An arginine at the end of a helix stood out in this site, its long, positively charged side chain and its backbone both within reach of an antibody's loops. It belonged to a death domain-containing protein from Percomorphaceae, and the binder was an antibody Fv. Structures and outcomes alike were computed rather than measured, with changes in binding reflecting how a structure prediction model judged each interface.

Target: MSTDVPAVPPRPNGDDCRLPDSVLQNVPSDRELSRLASRLGAEWEMVLLDLGVSAEALYRCRSDHSLNTQAAALASLVLWRRSEGRKATLGRLLRSLEAAGVHPSVLEDAVMC

Starting design: VH: EVKLLESGPGLVQPSQTLSLTCTVSGFSLTSYKVSWVRQPPGKGLEWIAAIYRYGNTYYNSALKSRLSINRDTSKSQVFLKMNSLQTEDTAIYFCTRIAREGALDYWGPGTMVTVSS VL: DIQMTQSPPSLSASLGDKVTITCQASQDIFKDLAWYQQKPGKAPRQLIRYASTLELGTPSRFSGSGSGRDFSFSISNVASEDIASYYCLQYLTDGTFGAGTKLEIK

Binder residues are marked HC or LC for heavy or light chain and numbered sequentially along each; unmarked residues are the target's. The arginine, R39, followed a helical face carrying D30, R31, S34, R35 and S38. A second helix contributed S105 and D109, and a loop near the N-terminus supplied G14 and D15.

The first step was LC F30T, in CDR-L1, where the phenylalanine had packed against D30 and R31. It came out far behind the starting design in the prediction, and the model could not place it with confidence. A short threonine probably could not cover the helix surface as the ring had.

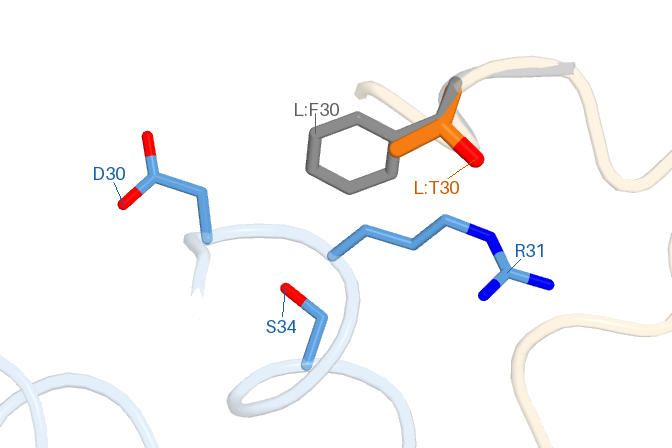
LC F30T near D30, R31 and S34, with the old side chain in gray, the new one in orange and target residues in blue. Each close-up shows one of several predicted models, with close polar atoms joined by dashes; some don't hold up in repeat predictions, and the text doesn't count them.

LC Y91T replaced a CDR-L3 tyrosine that had only grazed R35 and R39. The prediction put it ahead, and it became the best design so far. The threonine hydrogen-bonded to R35 through its backbone. Since any residue has that backbone, the likely benefit was that losing a bulky ring let the loop settle against the arginine.

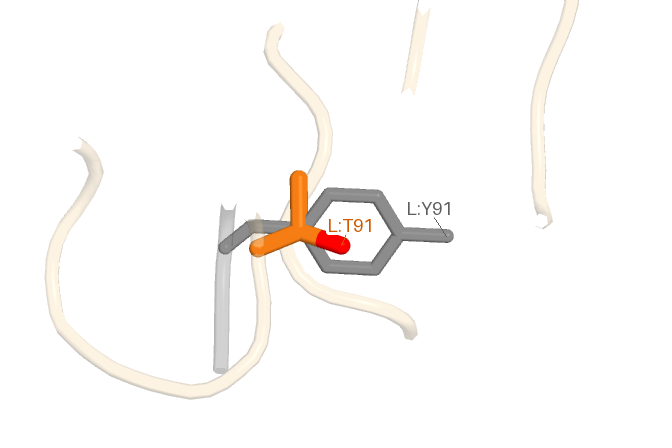
LC Y91T, with no target residue close enough to be drawn.

On that background, HC Y52N altered a CDR-H2 tyrosine that packed on R39 and hydrogen-bonded to it. This variant came out behind. The asparagine found no steady partner, the pose shifted, and HC Y58 also lost its packing on R39. New hydrogen bonds to S105 from HC R53 and HC Y54 apparently did not compensate for loosening the tyrosines' hold on the arginine.

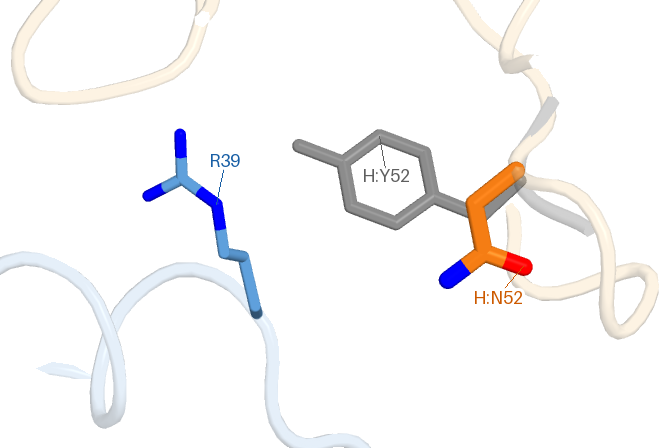
HC Y52N beside R39.

HC Y58N made the same exchange at the tyrosine that lay against R39 and hydrogen-bonded to its backbone. It too finished behind in the prediction. The asparagine made no lasting contact, and the hydrogen bond from HC Y52 to R39 disappeared, suggesting that the two tyrosines supported each other.

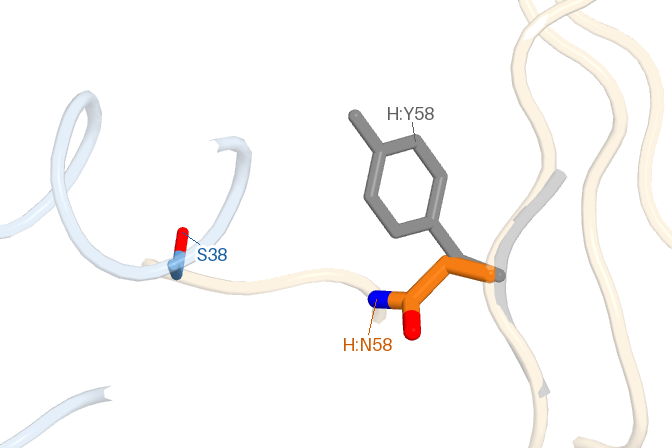
HC Y58N near S38.

Next came LC F30W + LC L92W. The phenylalanine had rested on D30 and R31, while the CDR-L3 leucine packed on S34 and R35 and hydrogen-bonded to R39 through its backbone. The pair fell far behind, with no reliable predicted pose. Tryptophan may have been too large for this helical face, though either mutation could have been responsible.

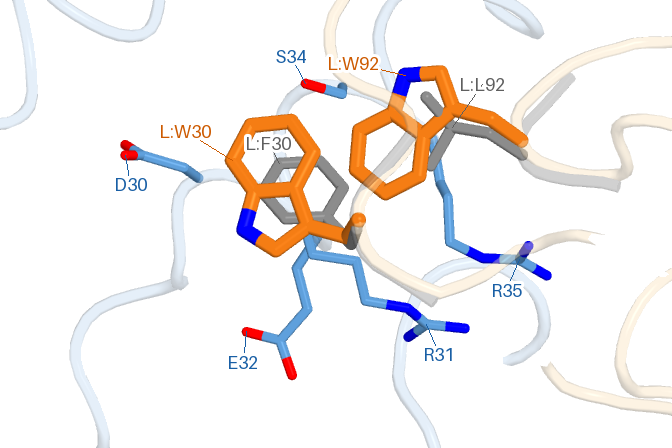
LC F30W + LC L92W alongside D30, R31, S34 and R35.

HC Y54R + HC E101N changed a CDR-H2 tyrosine that packed on H103 and a CDR-H3 glutamate that just brushed R35. In the prediction it came out far behind, and its placement was uncertain. Losing the ring may have mattered, as may adding positive charge and removing negative charge near an arginine-rich surface.

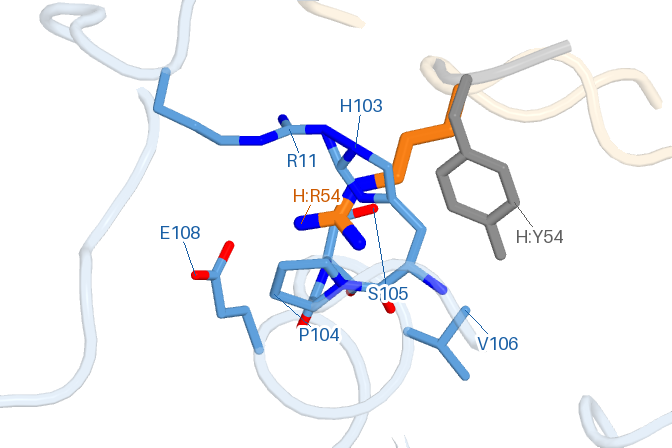
HC Y54R near H103, S105 and E108.

HC Y58W put a larger ring in place of the tyrosine that packed on R39 and bonded to its backbone. The model ranked it behind the best design so far. Like asparagine, tryptophan made no steady contact, and HC Y52 again lost its hydrogen bond to R39. Being aromatic was evidently insufficient; the position seemed to need tyrosine's shape and hydroxyl.

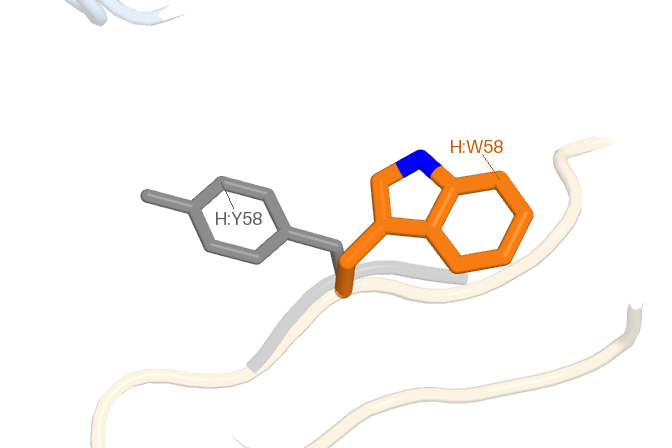
HC Y58W, with no target residue near enough to show.

In LC D32S + LC T93R, the aspartate had formed a salt bridge with R31 and the threonine had packed on S38. The variant landed far behind, without a dependable predicted complex. Removing an acid and adding a base opposite R31, R35 and R39 plausibly spoiled the charge match, but the two effects could not be separated.

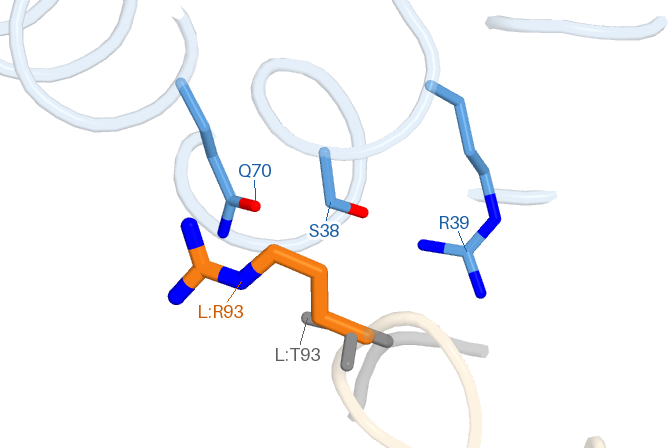
LC T93R near S38, R39 and Q70.

HC R100I + LC L92D replaced a CDR-H3 arginine that hydrogen-bonded to the backbone of E108, along with the leucine on S34 and R35. This came out far behind in the prediction and gave no trustworthy pose. Isoleucine could not supply the arginine's side-chain hydrogen bond, and aspartate, though opposite in charge to R35, lacked leucine's nonpolar surface. Either loss might explain the result.

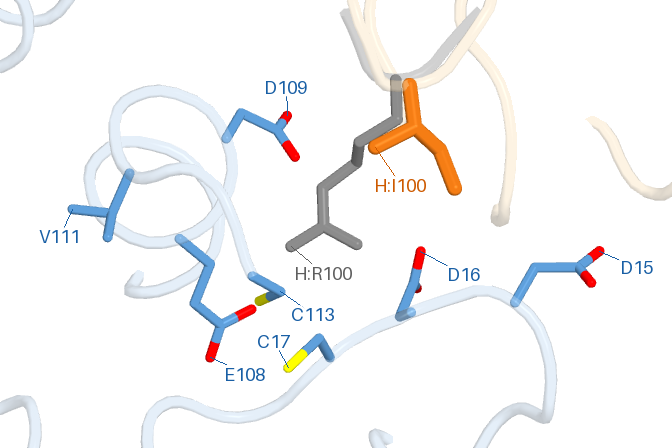
HC R100I near D15, E108 and D109.

The next step, HC Y32W + LC L92G, enlarged a CDR-H1 tyrosine that by then had no steady target contact and removed the side chain of that same leucine. Far behind in the prediction, it could not be docked convincingly. Glycine would have lost the packing on S34 and R35 and made the loop more flexible, although the tryptophan may have contributed.

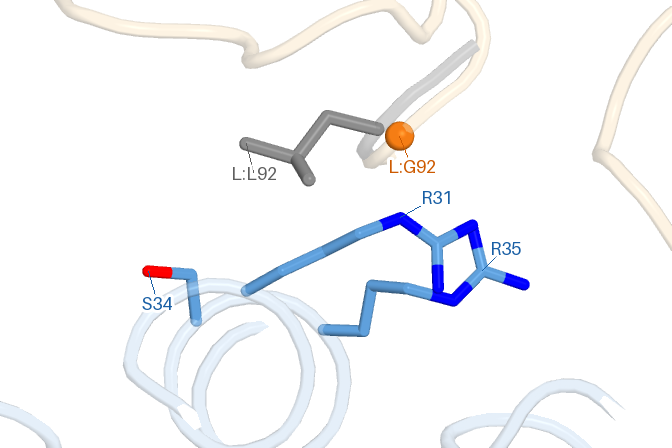
LC L92G opposite R31, S34 and R35.

HC Y52L + HC Y54R replaced the tyrosines that touched R39 and H103, respectively. The prediction left this pair far behind. In a shifted pose, the leucine packed on D109, and the arginine formed salt bridges with D16 and E108 but sat near the like-charged R18. Meanwhile HC Y58 and LC L92 lost their hydrogen bonds to R39. The new ion pairs, including one from LC D94 to R39, seemed a poor exchange for the original arrangement.

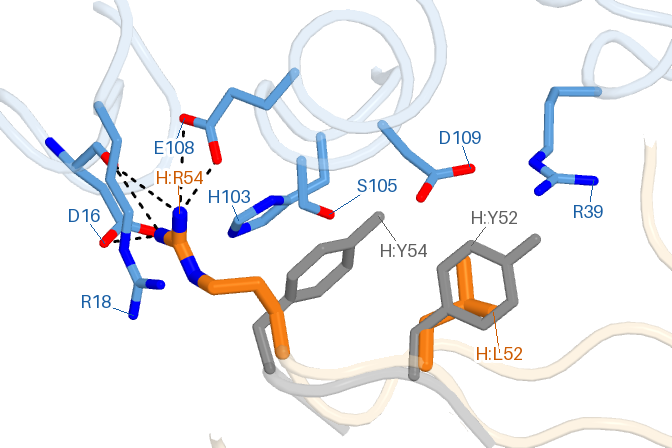
HC Y52L + HC Y54R among D16, R18, R39, H103, E108 and D109.

HC R53K + LC D32Q altered residues that formed salt bridges with D109 and R31, respectively. It came out far behind, and the model settled on no convincing pose. Lysine kept the charge but had less reach than arginine, while glutamine dropped the charge altogether. As with the earlier serine, losing the acid opposite R31 was a plausible but unisolated cause.

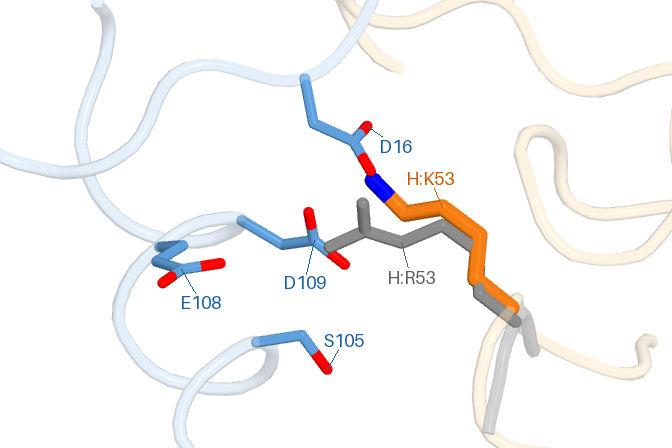
HC R53K near D16, S105, E108 and D109.

HC Y32R + HC I51L changed two residues that had no steady contact with the target. The variant came out about level in the prediction and was not kept. The arginine hydrogen-bonded to the backbone of N13 and packed on G14, while the leucine stayed out of the interface. Those added contacts brought no evident net benefit.

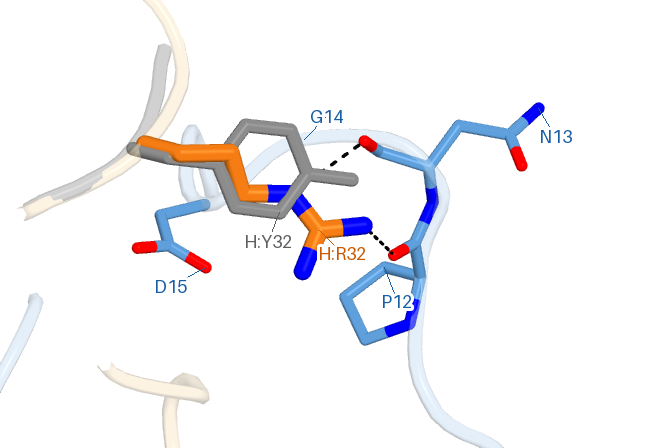
HC Y32R beside P12, N13, G14 and D15.

HC Y32R + HC N56R paired the same mutation with one at a CDR-H2 asparagine that likewise lacked a steady partner. This came out far ahead in the prediction and became the best design so far. HC R56 formed a salt bridge with E43 and hydrogen-bonded to the backbone of R39. The pose shifted, HC R32 packed on G14 and D15, and both it and HC R53 formed salt bridges with D15, which also made a backbone hydrogen bond with HC S31. Positive side chains apparently suited the acids flanking the site. Comparison with the previous step pointed toward HC N56R, but it was never tested alone and may have needed its partner.

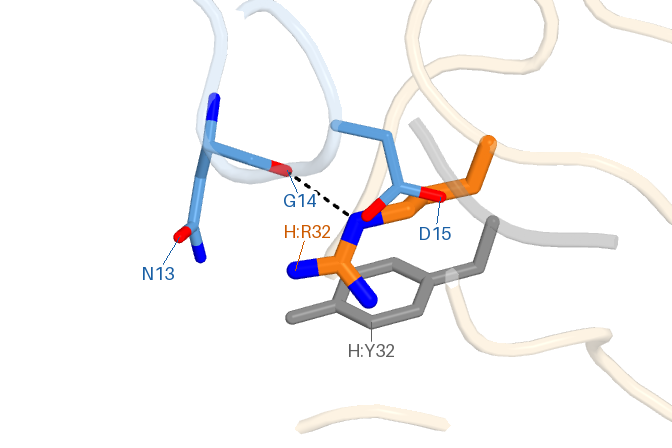
HC Y32R next to N13, G14 and D15.

With both arginines carried forward, LC T93Y enlarged the threonine that packed on S38 and now hydrogen-bonded to R39 through its backbone. The prediction placed it behind. The tyrosine still touched S38, but the bond to R39 was gone and the pose moved, costing HC S31 its hydrogen bond and HC R32 its salt bridge with D15. Extra bulk here seemed to disturb distant parts of the interface.

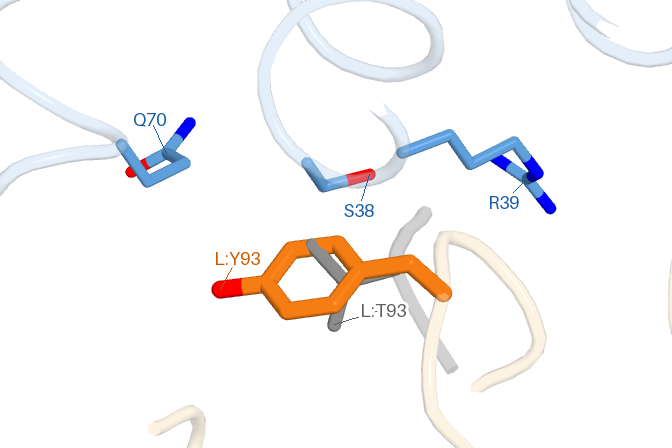
LC T93Y near S38, R39 and Q70.

HC R100Y replaced an arginine that, in the current pose, packed on D15 and M112, formed a salt bridge with D15 and hydrogen-bonded to R35 through its backbone. It came out behind in the prediction. The tyrosine kept the backbone bond and packed on P12, C17 and C113, but the salt bridge was lost, as were the HC S31 hydrogen bond and HC R53 packing at D15. The arginine had probably helped organize the contacts around that aspartate.

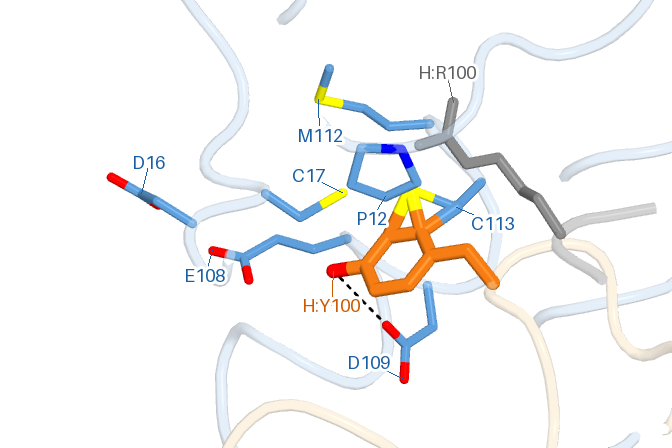
HC R100Y among P12, C17, M112 and C113.

LC Y50D swapped a CDR-L2 tyrosine that only skimmed R31 for an acid. The prediction came out essentially even, so the mutation was not retained. The aspartate did not engage R31 or any other target residue steadily. HC E101 and HC D105 gained salt bridges with R11, and the contacts did not explain why these brought no advantage.

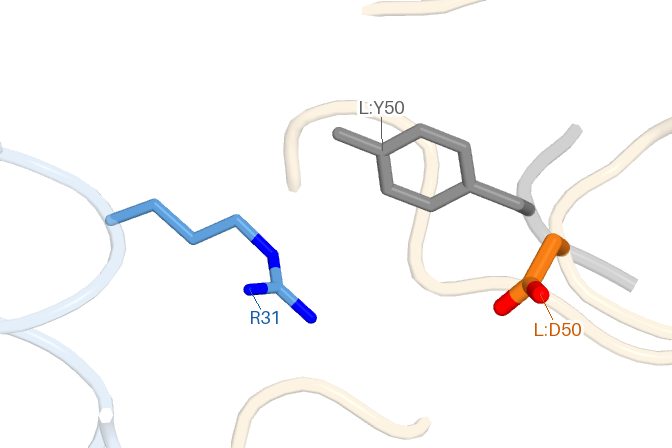
LC Y50D near R31.

The best design overall combined LC Y91T with HC Y32R + HC N56R. It came out far ahead of the start in the prediction, with a confidently modelled interface.

Final design: VH: EVKLLESGPGLVQPSQTLSLTCTVSGFSLTSRKVSWVRQPPGKGLEWIAAIYRYGRTYYNSALKSRLSINRDTSKSQVFLKMNSLQTEDTAIYFCTRIAREGALDYWGPGTMVTVSS VL: DIQMTQSPPSLSASLGDKVTITCQASQDIFKDLAWYQQKPGKAPRQLIRYASTLELGTPSRFSGSGSGRDFSFSISNVASEDIASYYCLQTLTDGTFGAGTKLEIK

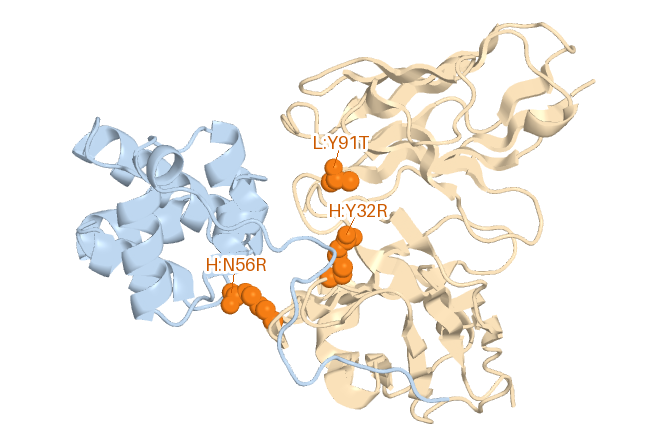
The whole final complex, with the target in pale blue, the binder in pale orange and the side chains that differ from the start as orange spheres.

For this target, the predictions favored a binder that held R39 with tyrosines at HC 52 and HC 58, supported by backbone hydrogen bonds from CDR-L3. Along the basic helix they favored phenylalanine at LC 30 and small threonines at LC 91 and LC 93. Leucine at LC 92, the acid at LC 32 opposite R31 and tyrosine at HC 54 against H103 also looked worth keeping, though they were only changed in pairs. The target's acids were best met by positive side chains: arginines at HC 32, HC 53 and HC 100 around D15, HC K33 and HC R53 at D109, and arginine at HC 56 reaching E43. The predictions disfavored replacing the tyrosines around R39, shrinking LC F30, crowding CDR-L3 with large side chains, and gaining new contacts at the expense of those at R39 and D15.